Mutating a nanobody against a tail fiber protein

The target is a tail fiber protein: MVASYNELSEESRTLVKEKIKEVLKDVVHLVFTKVDGTIRASNATLNVDVIVESTGQSTEGKPDSKPRKENPDVVRFFDTDIKEFRTFKIQNLVSVGDKNLANIINSVS

The starting nanobody, numbered sequentially like the target: QLQLVESGGGLVQAGGSMRLSCAASRNIRYMRVGWHRQAPGKQRELVAKIGTTYPVYADSVKGRFTISRDNTKNTVYLQMNSLKVEDTAVYYCAAIDYARGQTYWGQGTQVTVSS

Predicted complex (target, then binder):
Amino acid sequence: MVASYNELSEESRTLVKEKIKEVLKDVVHLVFTKVDGTIRASNATLNVDVIVESTGQSTEGKPDSKPRKENPDVVRFFDTDIKEFRTFKIQNLVSVGDKNLANIINSVS
Amino acid sequence: QLQLVESGGGLVQAGGSMRLSCAASRNIRYMRVGWHRQAPGKQRELVAKIGTTYPVYADSVKGRFTISRDNTKNTVYLQMNSLKVEDTAVYYCAAIDYARGQTYWGQGTQVTVSS
Repeated sequence: MVASYNELSEESRTLVKEKIKEVLKDVVHLVFTKVDGTIRASNATLNVDVIVESTGQSTEGKPDSKPRKENPDVVRFFDTDIKEFRTFKIQNLVSVGDKNLANIINSVS
Repeated sequence: QLQLVESGGGLVQAGGSMRLSCAASRNIRYMRVGWHRQAPGKQRELVAKIGTTYPVYADSVKGRFTISRDNTKNTVYLQMNSLKVEDTAVYYCAAIDYARGQTYWGQGTQVTVSS
């Protein structure tokens, strides 16, 4: 039924990541497995207005003077419960909102 | 590696209007974008910011300036009306990419308001 995330083309992986970020436009329940094998659940978002309301302008950084390498298989999100940014590996996603990883892979194919 | 390029600056008489544009080299959908300015001998200051729906303005420009964004063109605008000599500054476009945790600045465009 469902291709593994690790078997996807680079193009399909990009679409999966963008779909996850699209779900994170709202504040949603996010569940994933951490690197140490434990399960994390968070009320997560990339909604810029929510982030600003929670943090004020404290997340505004210095002018970017050096490019950073982006990991295309990782999603960065704002955890509204702890008011910090966190990341997860897409291959370790359990659910984001009402979708699991298989749902998201199928939605971009 | 987001690039921001401002345009639309120049010389304008007091009471006049000017529109600044900021072209982004990629999708700005998940970013808070805005304009700052720096007058000679002063610190850079916020002029306007916009997330999804909630613009924020410095008190000195409320009612005169309007920020907007067009995500289909990856462009941010600043409409400046009823310009004053005090508005003379270099205007910088800025973007905060919350998905990548990075802030980007443009090179600036000079606005000069003459009496």

All structures and binding effects described here, however plausible, are computed rather than measured.

The nanobody mutant Y98→E/G101→Q/T103→Y ranks far lower than the starting design. Originally, Y98 in the CDR3 loop rests against target V48, I51, V52 and F85, while G101 and T103 lie near target R68 and G61, respectively. The mutant has no reliable placement, perhaps because charged glutamate suits that hydrophobic patch poorly.

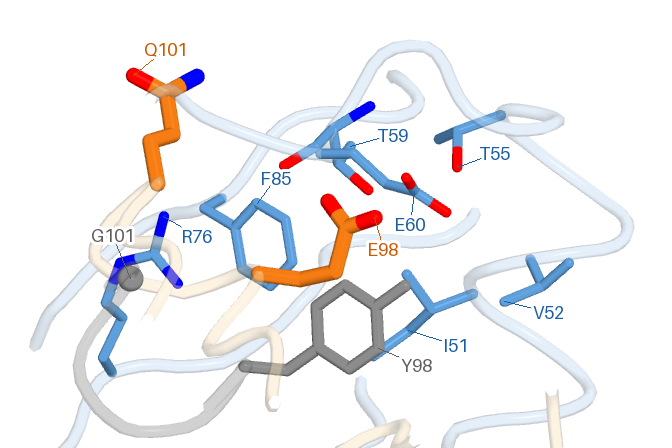
Y98→E and G101→Q overlaid on the earlier pose, with old side chains gray, new ones orange, and target residues including I51, V52 and F85 blue. These views use one predicted model apiece and draw its polar contacts as dashes; the text counts only contacts that most of the models share.

M31→L/T52→S also greatly underperforms the start in silico. M31 in CDR1 only grazes target V48, while T52 in CDR2 hydrogen-bonds to target D49. Both mutations are conservative, and the contacts do not explain why the binding arrangement becomes uncertain.

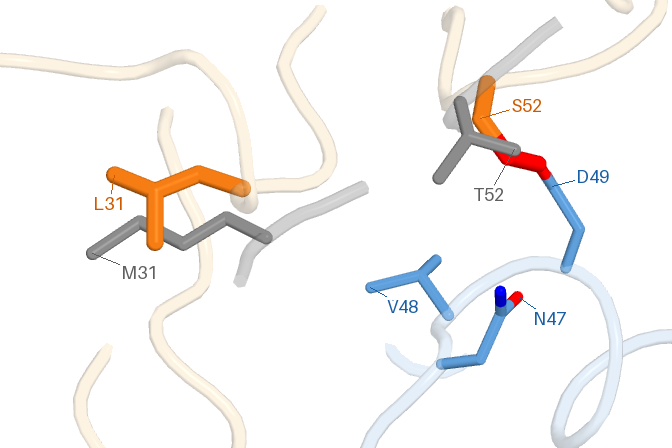
T52→S and M31→L beside target N47, V48 and D49.

With Y98→R/T103→S, predicted binding is sharply reduced. A positive charge replaces the ring at the target's hydrophobic patch, and the side chain beside target G61 loses a methyl group. No dependable complex emerges, suggesting that neither charge suits binder position 98.

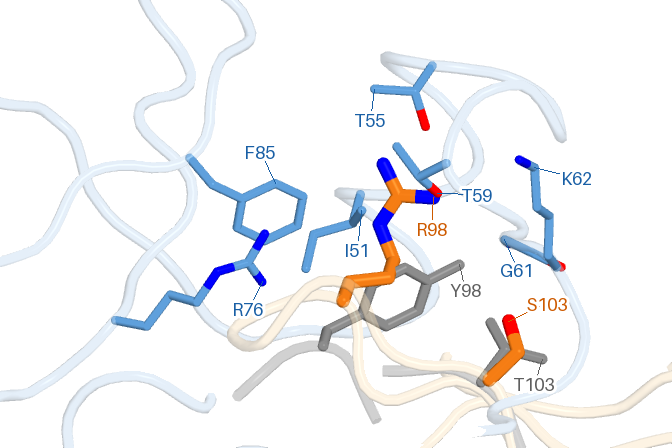
Y98→R and T103→S on the earlier pose, near target I51, G61 and F85.

M31→W/Y98→T ranks far below the start. Threonine probably cannot cover target I51 and F85 as tyrosine does, and tryptophan may crowd the area near target V48, but there is no trustworthy pose to check.

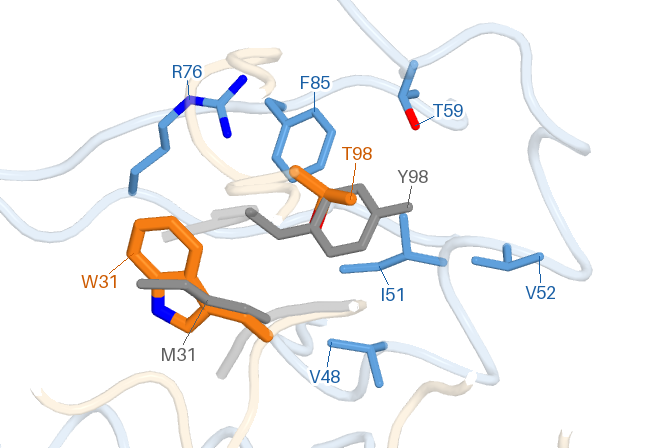
Y98→T and M31→W overlaid near target V48, I51 and F85.

For G51→D/T103→R/Y104→H, predicted binding is greatly reduced. G51 sits close to target V48 and D49, T103 meets target G61, and Y104 has no consistent partner. The mutant's placement is unresolved; an aspartate beside target D49 could cause both crowding and repulsion.

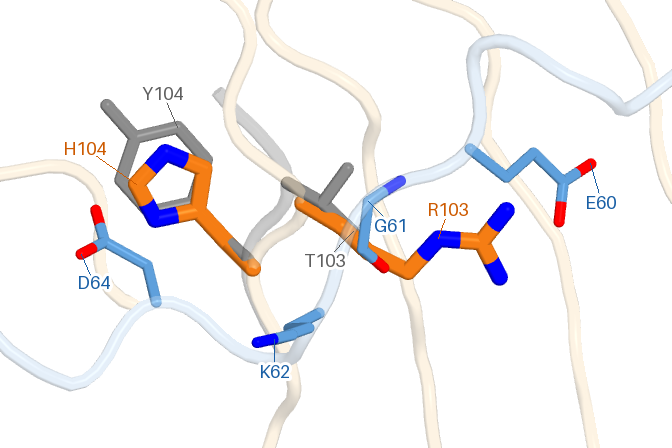
T103→R and Y104→H overlaid near target E60, G61 and K62.

M31→F/G101→S underperforms by a wide margin in silico. M31 only brushes target V48, and G101 target R68 and R76, yet the mutant cannot be placed reliably. These residues may matter more for loop shape than for direct contact.

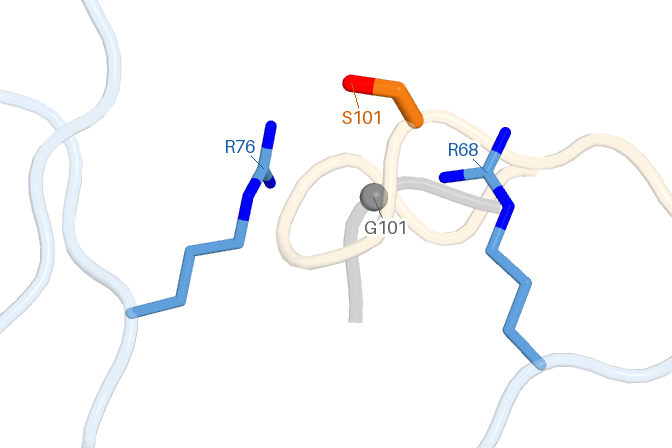
G101→S on the earlier pose, beside target R68 and R76.

K49→R/A99→I/G101→W ranks much lower, leaving the start as the working design. There, K49 forms a salt bridge with target E60 and A99 nestles against target L46. Every replacement is larger, so crowding might explain the absence of a credible pose.

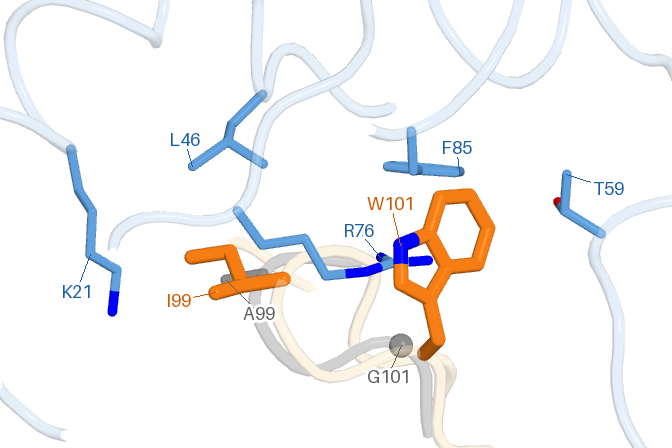
A99→I and G101→W overlaid near target K21, L46 and R76.

With T52→S/Y54→V, predicted binding is greatly improved, and this becomes the working design. S52 keeps the backbone hydrogen bond to target D49 but loses threonine's side-chain bond and packing, while V54 lies against D49 as tyrosine did. Nearby, T53 adds a side-chain bond to that aspartate. Smaller residues may let CDR2 settle more comfortably around it. However, T52→S also appeared in a much lower-ranking mutant, and neither mutation is tested alone.

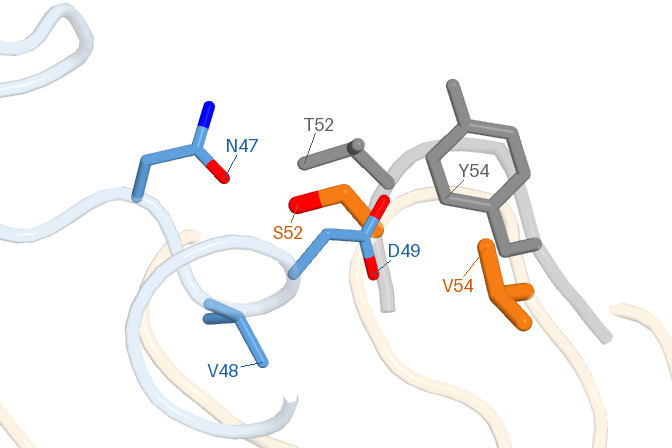
T52→S and Y54→V beside target N47, V48 and D49.

Y30→G/P55→T/R100→S ranks far lower than this new working design. Y30 had touched target K21 and L46 and bonded to the K21 backbone, R100 had paired with target E70, and P55 had no stable contact. No clear pose remains, possibly because adding glycine and removing proline loosens the loops while those side-chain interactions disappear.

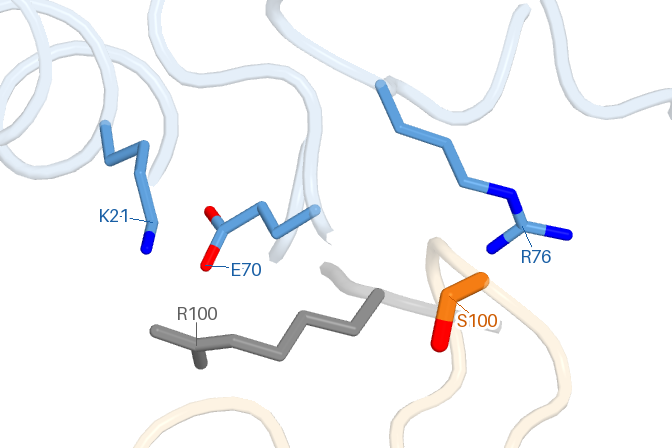
R100→S overlaid near target K21, E70 and R76.

T53→E/A99→I/Q102→Y strongly underperforms in silico. I99 now reaches target R76 as well as L46, and Y102 extends along target S65, K66 and P67. But E53 loses the side-chain bond to target D49, and Y98 loses target I51 and F85 along with its backbone bond to R76. New peripheral contacts apparently cannot compensate for disturbing central ones.

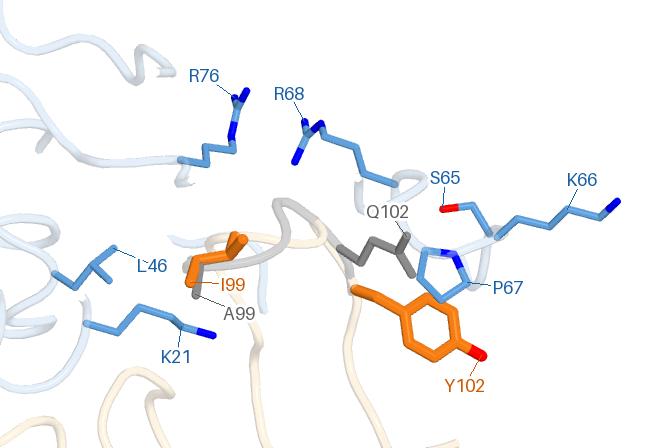
Q102→Y and A99→I with target L46, S65, K66, P67 and R76.

M31→W/R32→Y/Q102→V leaves predicted binding much reduced. In the working design, R32 lies against target V48 and V52 and forms a salt bridge with E60, while Q102 meets target P67. The mutant has no settled placement, and adjacent aromatic rings may be too bulky for CDR1.

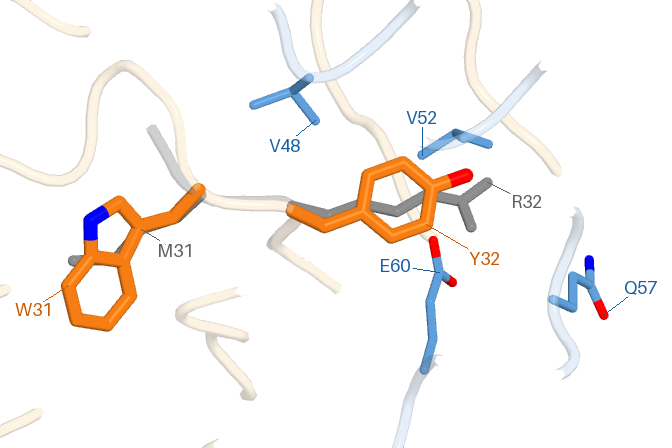
R32→Y and M31→W overlaid near target V48, V52 and E60.

R32→A/R100→S/Q102→I far outperforms the working design in silico and replaces it. A32 gives up the salt bridge to target E60. S100 still touches target E70, losing that salt bridge but also removing a positive charge near target K21. I102 only skims target P67 and R68. The nanobody shifts: Y30 leaves target K21 and L46 for K25, and framework residues R44 and L46 meet target P63 and Q57, respectively. Less bulk and repulsion may permit a better fit, although the individual contributions cannot be separated.

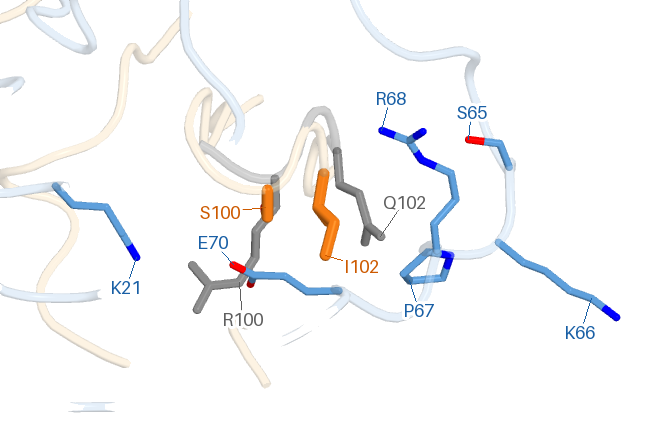
R100→S and Q102→I with target K21, P67, R68 and E70.

G51→F/V54→F/Y57→H ranks far below the updated design. G51 had been close to target V48, D49 and V52, while V54 and Y57 made backbone hydrogen bonds to target D49 and Q57, respectively. The complex becomes uncertain, plausibly because the phenylalanines keep CDR2 from approaching closely.

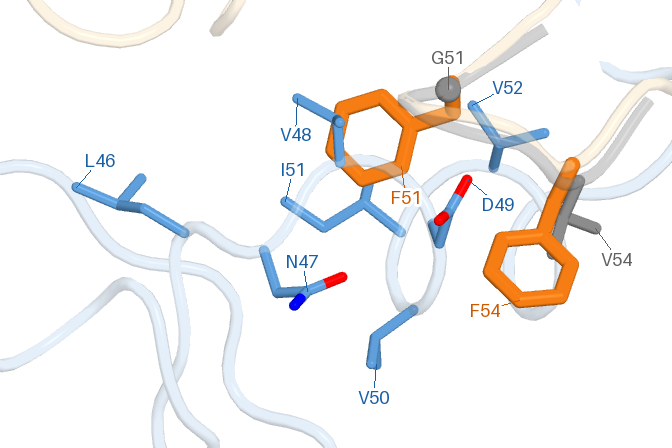
V54→F and G51→F overlaid near target V48, D49 and V52.

With Y30→G/M31→Y/G51→A, predicted binding is reduced. G30 loses tyrosine's contact with target K25, and Y31 still only grazes target V48. A51 fits against target V48, D49 and V52, S52 gains a bond to target D49, and Y98 gains contact with target V52. However, T53 and V54 lose their hydrogen bonds to target D49, which may outweigh these gains.

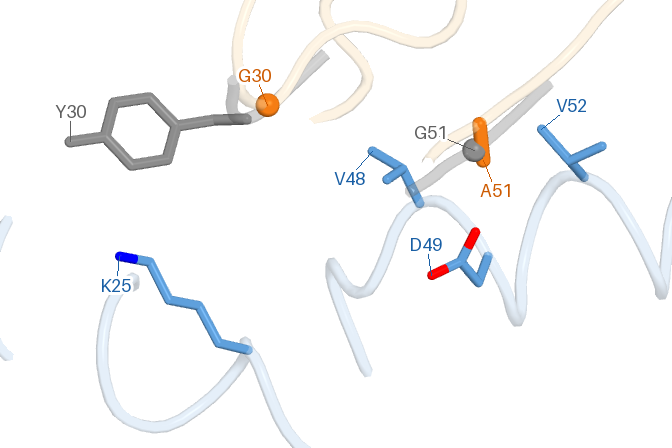
G51→A and Y30→G with target K25, V48, D49 and V52.

Y30→E/S52→F underperforms heavily in silico. Glutamate could in principle pair with target K25, where Y30 rests, but no convincing pose forms. Phenylalanine may be too large where S52 makes its backbone bond to target D49.

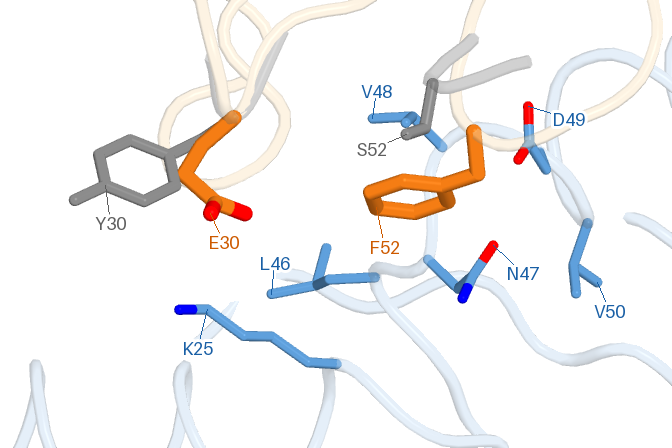
S52→F and Y30→E overlaid near target K25, N47 and D49.

V54→H/Y98→W ranks far lower. Both positions keep their partners, with H54 adding target E53 and W98 adding target V52 and E60. The contacts do not explain the drop, a reminder that touching more residues need not improve predicted binding.

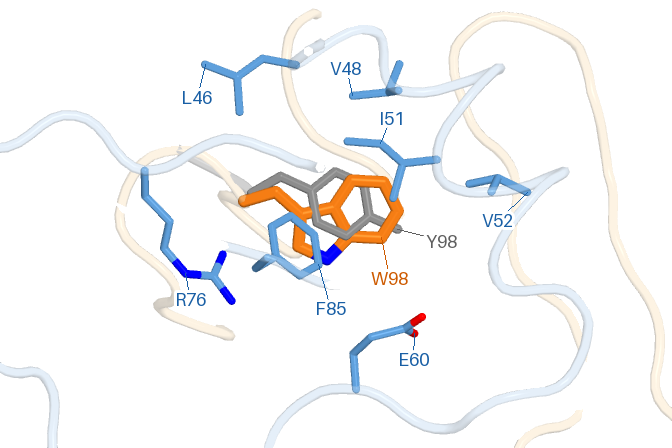
Y98→W among target V48, I51, V52, E60 and F85.

For K49→D/G51→E/Y98→F, predicted binding is greatly reduced. In the working design, K49 touches target V52 and hydrogen-bonds to target T55 and the backbone of G56 and S58. The mutant cannot be positioned with confidence. Aspartate probably cannot replace those bonds, and E51 may repel target D49, so the value of the Y98 hydroxyl remains unknown.

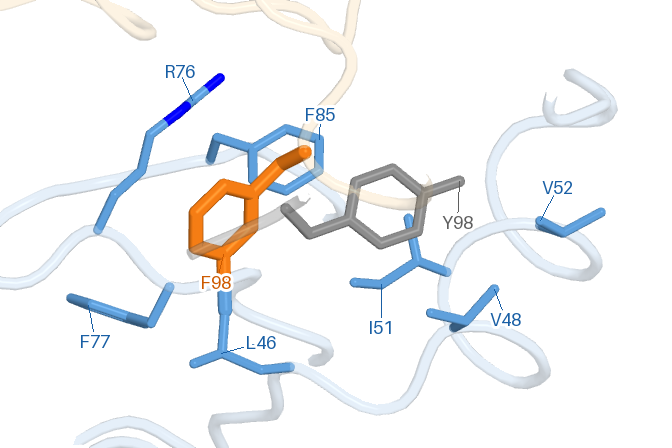
Y98→F among target V48, I51, R76 and F85.

The best design overall carries R32→A/T52→S/Y54→V/R100→S/Q102→I and ranks far higher than the start, with a confidently predicted interface: QLQLVESGGGLVQAGGSMRLSCAASRNIRYMAVGWHRQAPGKQRELVAKIGSTVPVYADSVKGRFTISRDNTKNTVYLQMNSLKVEDTAVYYCAAIDYASGITYWGQGTQVTVSS

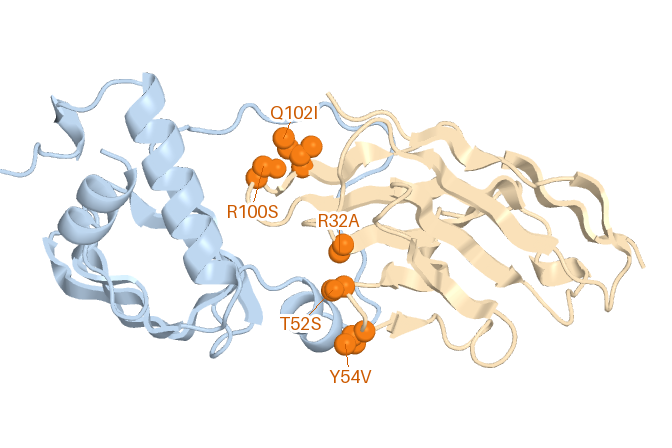
The final complex, with the target pale blue, the nanobody pale orange and the mutated side chains as orange spheres.

The predictions favor a binder that covers the target's hydrophobic patch and closely surrounds target D49. Binder Y98 supplies the ring against target V48, I51 and F85, plus a backbone bond to R76; every mutant replacing it ranks far lower. Around target D49, the preference is for compact CDR2 residues: glycine at 51, serine at 52, threonine at 53 and valine at 54, with hydrogen bonds coming largely from the backbone.

Supporting these are the binder's long, hydrogen-bonding K49, its Y30 against target K25, and its V56, Y57 and D59 around target Q57. Binder I96 meets target E60, while R44 and W105 meet target P63. Small side chains are favored at binder positions 32, 99 and 100, even at the cost of salt bridges.

The predictions disfavor charge at binder position 98, acidic residues near target D49, bulky rings at binder positions 31, 51, 52 and 54, and replacing binder G51 or G101. Because every mutant combines several mutations, these preferences are inferences from recurring patterns rather than isolated effects.